A minibinder against an HNH domain-containing protein

The starting design was a 67-residue minibinder that rested its second helix against a largely helical surface of the target, an HNH domain-containing protein from Pseudomonadota.

Target sequence: MRYVVKNQEPESFAAWKKLANRDWKPSYQDLMNPEKKELHGSLVAEQGGTCCYCGREIDLADSHVEHFVPQASAPDQALDYENLHASCIRERSPNLPLHCGHAKEEELDQALCISPLDPTCEQRFKYALDGAVLAADPADESAAYMIKLLQLGIPSLRNRRQAVLEGVFDNAFLESATSAELETIRTVYRTRDNAGHFADFAHVVARFAEQLAQP

Starting sequence: SEEEAFEEFKKEIKRLVKERKITKLKLTDPFIVVLHLKFLRFAEKNPSLTVEEQLEGFVDVIEEALK

A model of the two together, with the target as the first chain:
Amino acid sequence: MRYVVKNQEPESFAAWKKLANRDWKPSYQDLMNPEKKELHGSLVAEQGGTCCYCGREIDLADSHVEHFVPQASAPDQALDYENLHASCIRERSPNLPLHCGHAKEEELDQALCISPLDPTCEQRFKYALDGAVLAADPADESAAYMIKLLQLGIPSLRNRRQAVLEGVFDNAFLESATSAELETIRTVYRTRDNAGHFADFAHVVARFAEQLAQP
Amino acid sequence: SEEEAFEEFKKEIKRLVKERKITKLKLTDPFIVVLHLKFLRFAEKNPSLTVEEQLEGFVDVIEEALK
Repeated sequence: MRYVVKNQEPESFAAWKKLANRDWKPSYQDLMNPEKKELHGSLVAEQGGTCCYCGREIDLADSHVEHFVPQASAPDQALDYENLHASCIRERSPNLPLHCGHAKEEELDQALCISPLDPTCEQRFKYALDGAVLAADPADESAAYMIKLLQLGIPSLRNRRQAVLEGVFDNAFLESATSAELETIRTVYRTRDNAGHFADFAHVVARFAEQLAQP
Repeated sequence: SEEEAFEEFKKEIKRLVKERKITKLKLTDPFIVVLHLKFLRFAEKNPSLTVEEQLEGFVDVIEEALK
């Protein structure tokens, strides 16, 4: 999971919600373009073009608007901007293994969950060089819950994390990396580029650099 | 992509080599920053090579690694 800092909601989305009156209350199902596309674009942009759960690169075409607290369980939160994120893969394929928002669907145990809005959420997970994801603390039931709920351990995500980590942390680098080099990697992988984007699985690279600095 | 980052790194570092300013890379792409760190380590470990030879040797290492 990656930490998401929320911007102000799009003015068009806020204005659309203000159309409510005594005879009509907006629902998420009533949300149409251009307001829906503008909402979705704002979520992708504030996340630096990465999925709120796995952290892969996304754009409008390969992502969807995700309700962290599901609509079915909390309809009063369905239009709350802080409950809305962008999650990878636009439409699920019935023949492919699901992950992130598509694996979660309408499930969330609010007593166990970890929110992308929690500034400590990234430290609750750790990664192996082979792309495996684990609870940083083996006793952290919430981290284990989120890994299972979001299917963050599936081979497709594991293989992508492995490729990114091995591209940065080759054997020669791992044998002699200095604290200053690890801090540089942590910082640049947590910094947006000139277009406002994070690199593919950037939070994973930054987190692994932290793990190496804390032997 | 890592291949695109490597091509951009090669272009900029060749310019810095000509200017003798190899520590002054200003590109912010995080993989380019990683390549720069690795290049500076390669140069430090090969002090008998010219900076042009250091860059050529480093490029060969990275090209092999990207296969």

Binder residues P30, F31, V33 and V34 covered a mostly nonpolar patch formed by target G167, V168, I185, V188 and Y189. Further along the helix, L37 lay against target E181 and T184, while K38 and R41 flanked target F173 and formed salt bridges with D170 and E181, respectively. All structures and outcomes here were predicted computationally, and none was measured. Each step changed the best binder so far, called the template, and was compared with it.

1. V34→A shortened a valine that sat against target V168 and I185. The variant ranked far lower and could not be placed reliably on the target. Alanine probably left too much of this hydrophobic site unfilled.

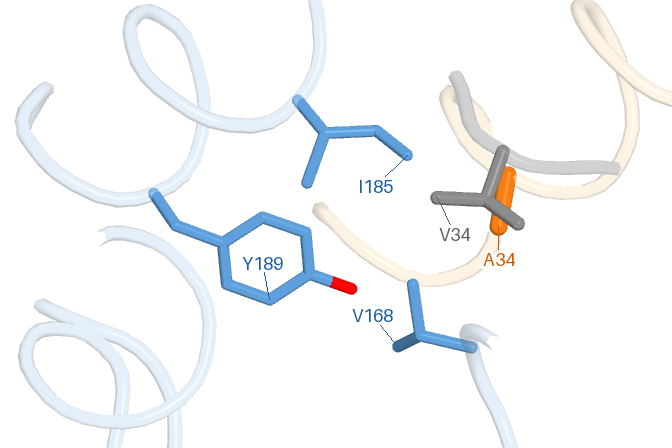
V34→A beside target V168, I185 and Y189, with the old side chain gray, the new one orange and target residues blue. Throughout, dashed lines are the polar contacts of just the one model drawn; the discussion ignores those that don't recur across predictions.

2. V33→A and V34→A trimmed adjacent valines, the first touching target V188 and the second V168 and I185. The pair was predicted to be strongly deleterious, and no dependable binding mode emerged. Because V34→A alone had already done this, the role of V33 remained unresolved.

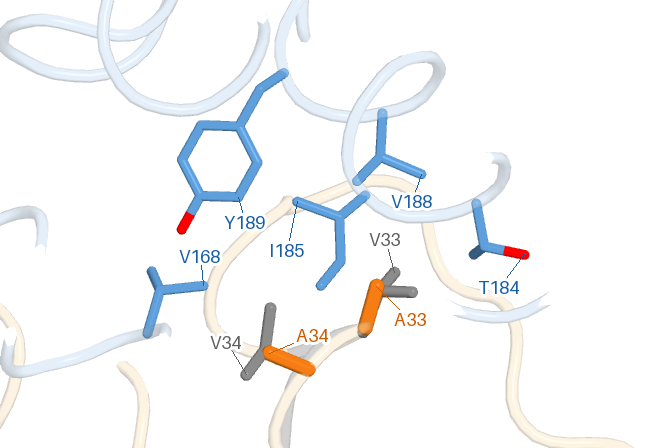
V33→A and V34→A, overlaid on the template's pose, near target V168, I185 and V188.

3. L37→Q put a polar amide in place of the leucine lying against target E181 and T184. This was computed to be highly unfavorable. The binder's position became uncertain, suggesting that the site needed a nonpolar side chain despite its polar neighbors.

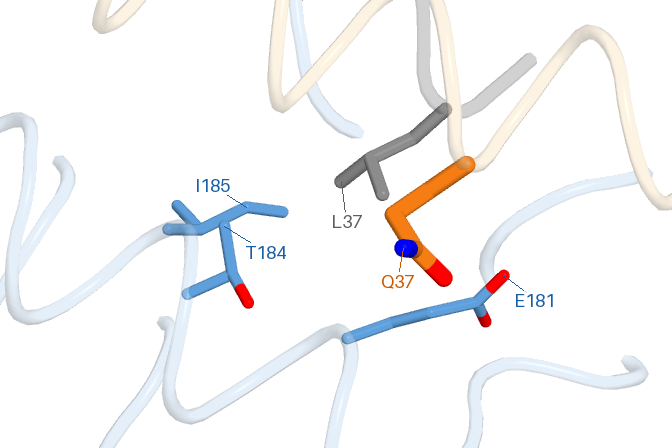
L37→Q, superimposed on the template's pose, with target E181, T184 and I185.

4. R41→Y replaced an arginine that leaned on target F173, hydrogen-bonded to S176 and paired with E181. The result was far inferior by the score, with no convincing complex. Tyrosine lacks the positive charge, and its rigid ring may also have fitted poorly.

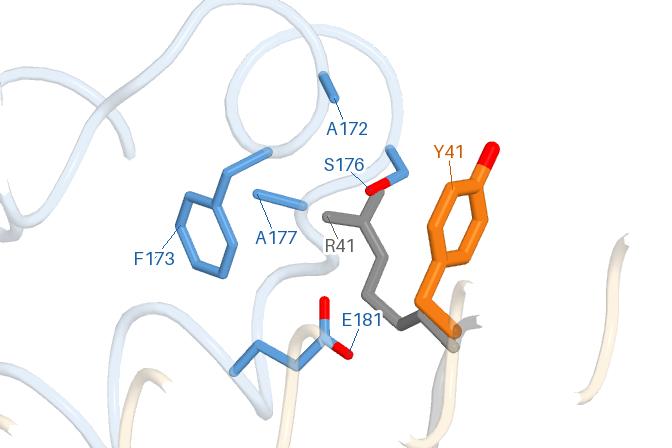
R41→Y among target F173, S176 and E181.

5. V34→L enlarged the side chain facing target V168 and I185. The modelled interaction became much weaker, and the binder had no well-defined placement. Together with the alanine result, this suggested that position 34 required valine's size and shape as well as hydrophobicity.

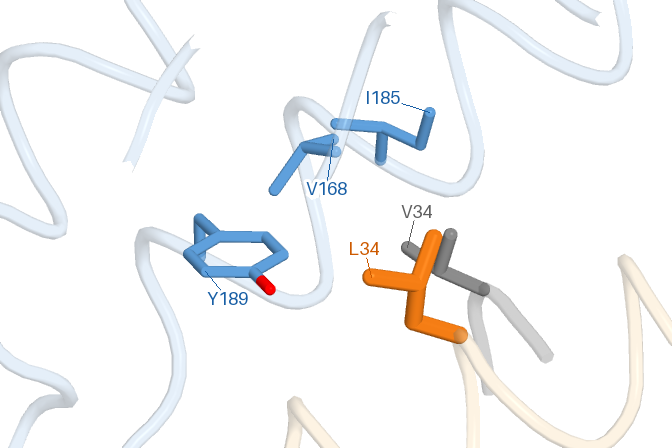
V34→L facing target V168, I185 and Y189.

6. R41→L exchanged the arginine contacting target F173, S176 and E181 for an uncharged, branched residue. The variant ranked lower. Leucine still touched F173 and E181 but made neither the hydrogen bond nor the salt bridge, which probably accounted for the decline.

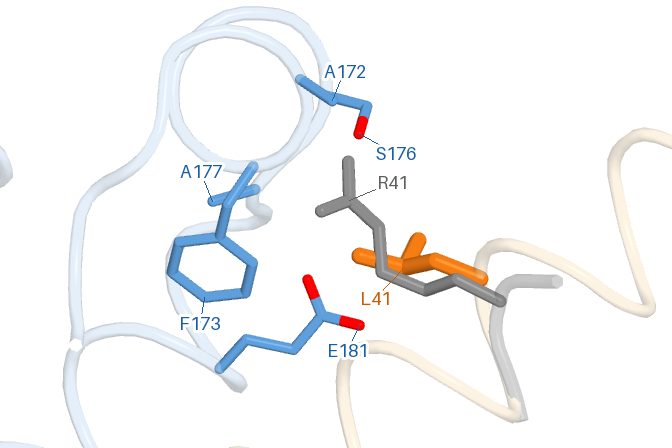
R41→L alongside target F173, S176 and E181.

7. K38→Y replaced a lysine that hydrogen-bonded to the target backbone at G167 and V168, paired with D170 and touched F173. The change was predicted to be deleterious. Tyrosine bonded to the backbone of V168 and D170 and lay against D170 and F173, but the salt bridge disappeared, as did the contact of binder F31 with target G167. The new interactions apparently did not repay these losses.

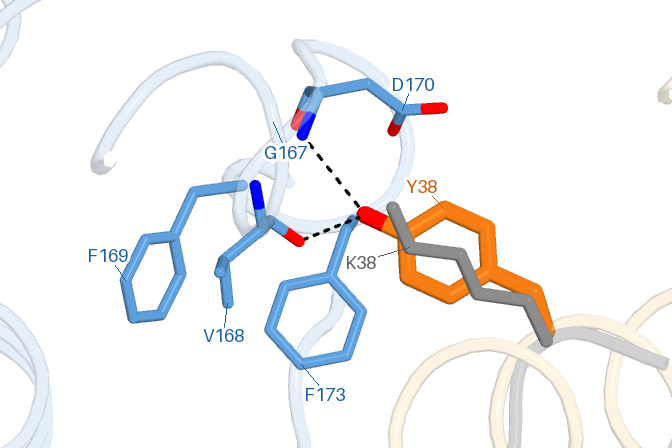
K38→Y with target G167, V168, D170 and F173.

8. F31→I substituted an aliphatic side chain for the ring resting on target G167. It was computed to be unfavorable. Isoleucine only grazed target Y189. Glycine leaves the backbone exposed, and a long, flat ring probably covered it better.

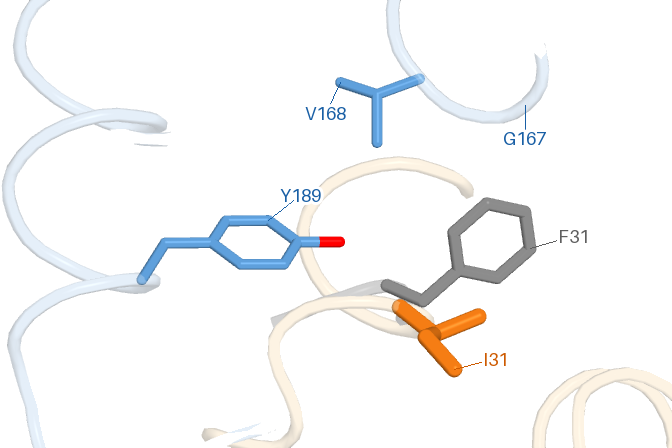
F31→I near target G167, V168 and Y189.

9. P30→V changed the proline that met target V188 and Y189. The variant ranked far higher and became the template. Valine kept the same partners, while binder K26 gained a salt bridge with target E57 and binder V34 reached Y189. A small shift of the binder may have helped, since the contacts at position 30 did not themselves explain the gain.

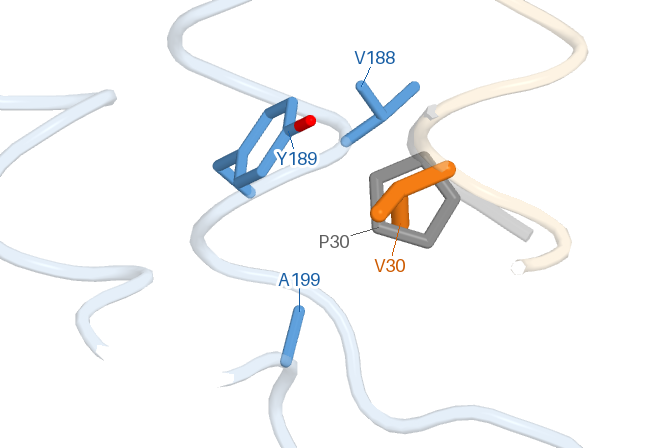
P30→V beside target V188, Y189 and A199.

10. T28→H altered a loop residue that had no persistent contact with the target. The variant was inferior by the score. Histidine hydrogen-bonded to target D193 and touched A199, so the added contacts offered no explanation for the decline.

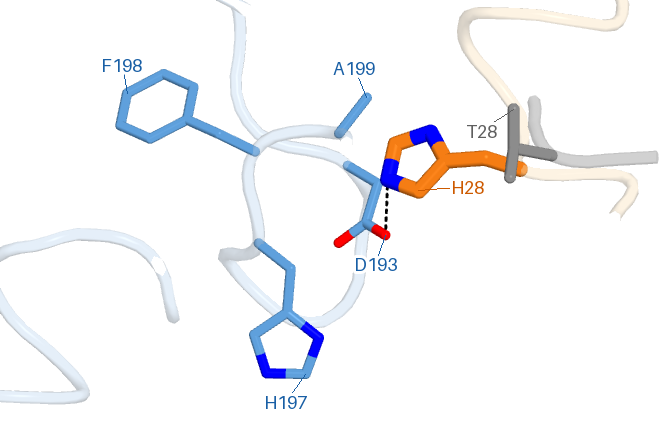
T28→H next to target D193, H197, F198 and A199.

11. L37→F introduced a ring where leucine now contacted target E181, T184 and I185. The modelled interaction grew stronger, and the change was carried forward. Phenylalanine retained those neighbors and added target F173. Binder V34 traded target Y189 for I185, and binder V33 lost target V188. The larger nonpolar surface probably filled the site more completely, consistent with the poor tolerance of glutamine here.

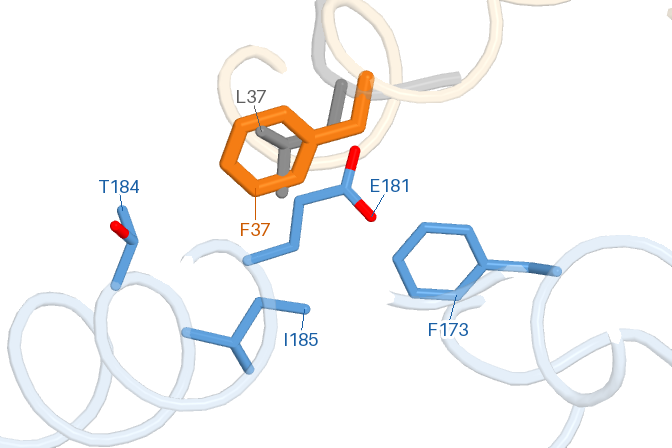
L37→F among target F173, E181, T184 and I185.

12. F37→N and R41→H together replaced the ring lying on target F173, E181, T184 and I185 and the arginine engaging F173, S176 and E181. The combination was computed to be very unfavorable and yielded no trustworthy arrangement of the complex. Lost nonpolar packing and lost charge pairing were both plausible causes, but could not be separated.

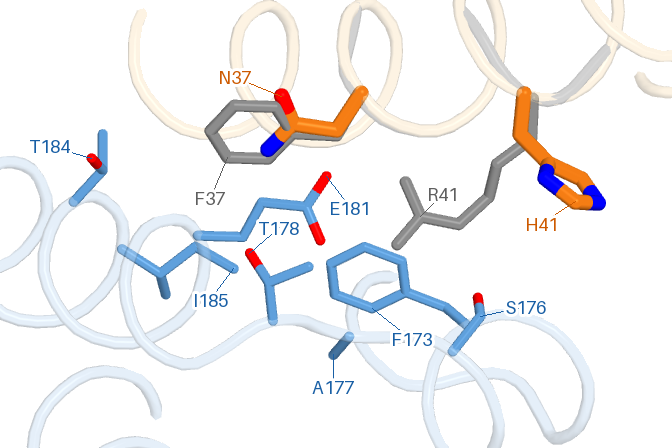
F37→N and R41→H, overlaid on the template's pose, with target F173, S176, E181, T184 and I185.

13. V30→A shortened the residue on target V188 and Y189, while L40→K added a charge at a position without lasting target contact. The pair was predicted to be beneficial, and both changes entered the template. Alanine kept valine's partners, and K40 stayed out of the interface. Binder T28 now touched target A199, and binder V33 regained V188. Closer seating or a more polar exposed surface might have contributed, but neither change was tested alone.

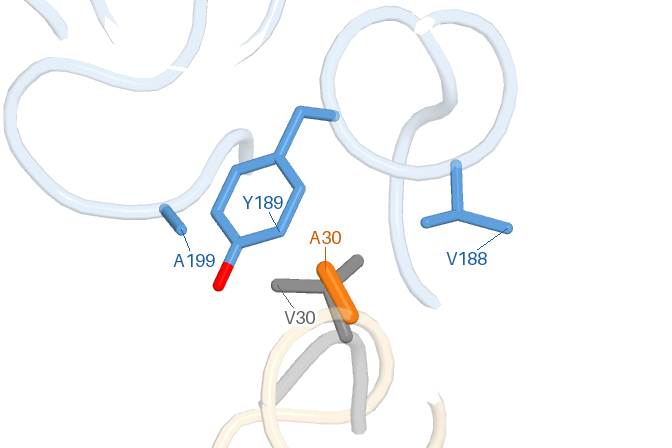
V30→A near target V188, Y189 and A199.

14. A30→P restored proline opposite target V188 and Y189, and I62→V trimmed a third-helix residue that made no regular target contact. Together they were predicted to be neutral, and the template was retained. Proline touched the same residues as alanine, and V62 gained no target contact. Proline thus seemed tolerable in this setting, which cautioned against reading step 9 as a general penalty on it.

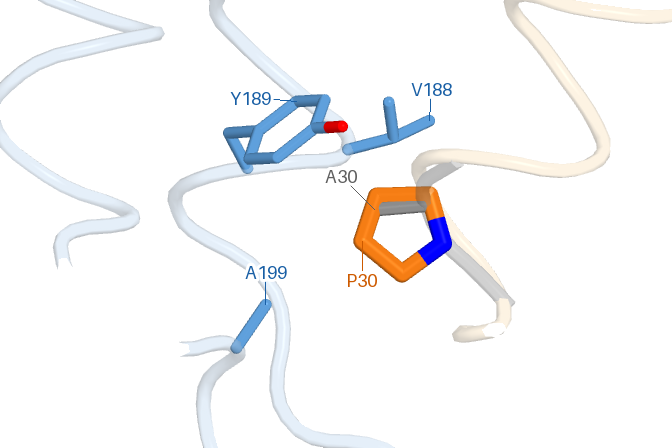
A30→P opposite target V188, Y189 and A199.

15. F31→Y added a hydroxyl to the ring on target G167 and V168, while R41→V removed the arginine engaging F173, S176 and E181. The modelled interaction weakened. Tyrosine preserved the ring's contacts and hydrogen-bonded to the G167 backbone, whereas valine merely brushed S176. Loss of arginine was the likelier cause, given the other changes at position 41, although tyrosine's own effect remained unknown.

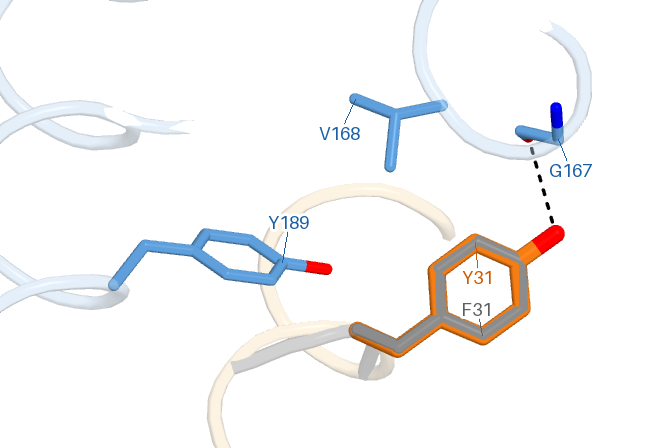
F31→Y beside target G167, V168 and Y189.

16. F31→V placed a small branched residue where phenylalanine covered target G167 and V168. This variant ranked lower. Like isoleucine earlier, valine made only marginal contact with target Y189, again suggesting that the position needed the reach of a ring.

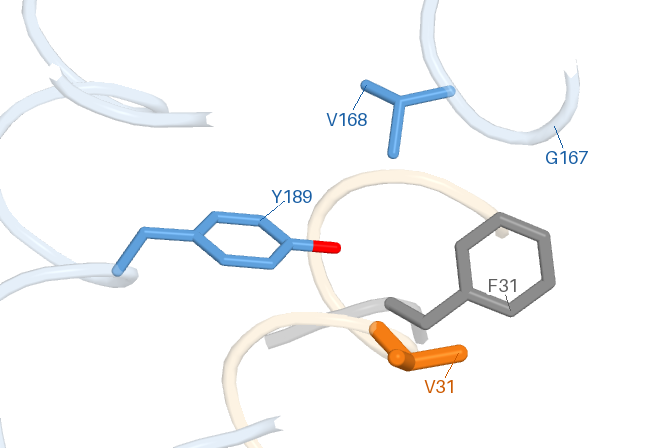
F31→V with target G167, V168 and Y189.

17. R41→L was tried on the current template, where arginine touched target F173, hydrogen-bonded to both the side chain and backbone of S176, and paired with E181. As before, it was computed to be unfavorable. Leucine contacted only S176. The changes accumulated elsewhere had apparently not made arginine's polar interactions dispensable.

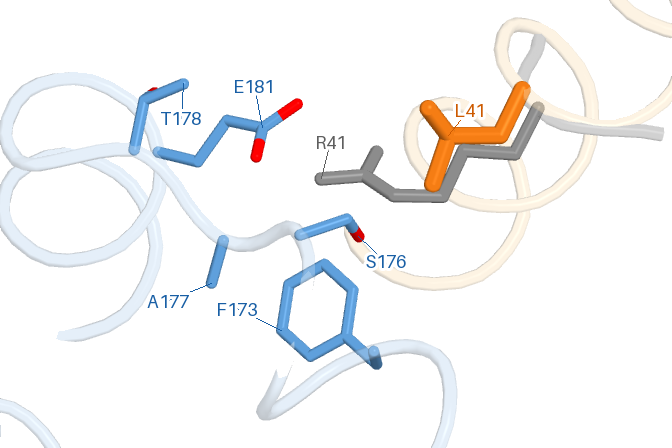
R41→L near target F173, S176, T178 and E181.

The best design overall was the template produced in step 13. It carried P30→A, L37→F and L40→K relative to the starting design, to which it was far superior by the score, and its interface was predicted with confidence.

Final sequence: SEEEAFEEFKKEIKRLVKERKITKLKLTDAFIVVLHFKFKRFAEKNPSLTVEEQLEGFVDVIEEALK

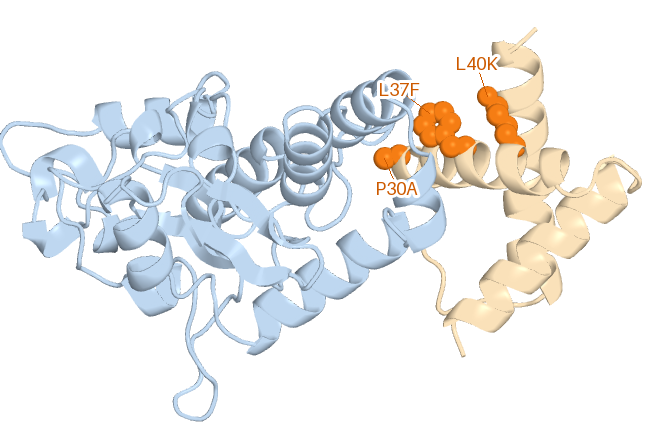
The whole final complex, with the target pale blue, the binder pale orange and the side chains that differ from the start as orange spheres.

For this target, the predictions favored a helix with closely fitted nonpolar residues followed by long, positively charged ones. The nonpolar part called for an aromatic ring at binder position 31 over target G167 and V168, valine at 34 against V168 and I185, and a large hydrophobic residue at 37, where phenylalanine also reached F173. The charged part called for lysine at 38, engaging target D170 and the nearby backbone, and arginine at 41, engaging S176 and E181. Position 30 accommodated compact residues against target V188 and Y189, with a preference that appeared to depend on context. Binder K26, T28 and V33 supplied further contacts with target E57, A199 and V188, respectively.

The predictions disfavored shrinking or enlarging V34, placing a polar amide at 37, exchanging the ring at 31 for a branched aliphatic residue, and giving up the charge at 38 or 41. Histidine at 28 and tyrosine at 38 were also disfavored despite forming new hydrogen bonds, so a new contact was not in itself a sign of a better design.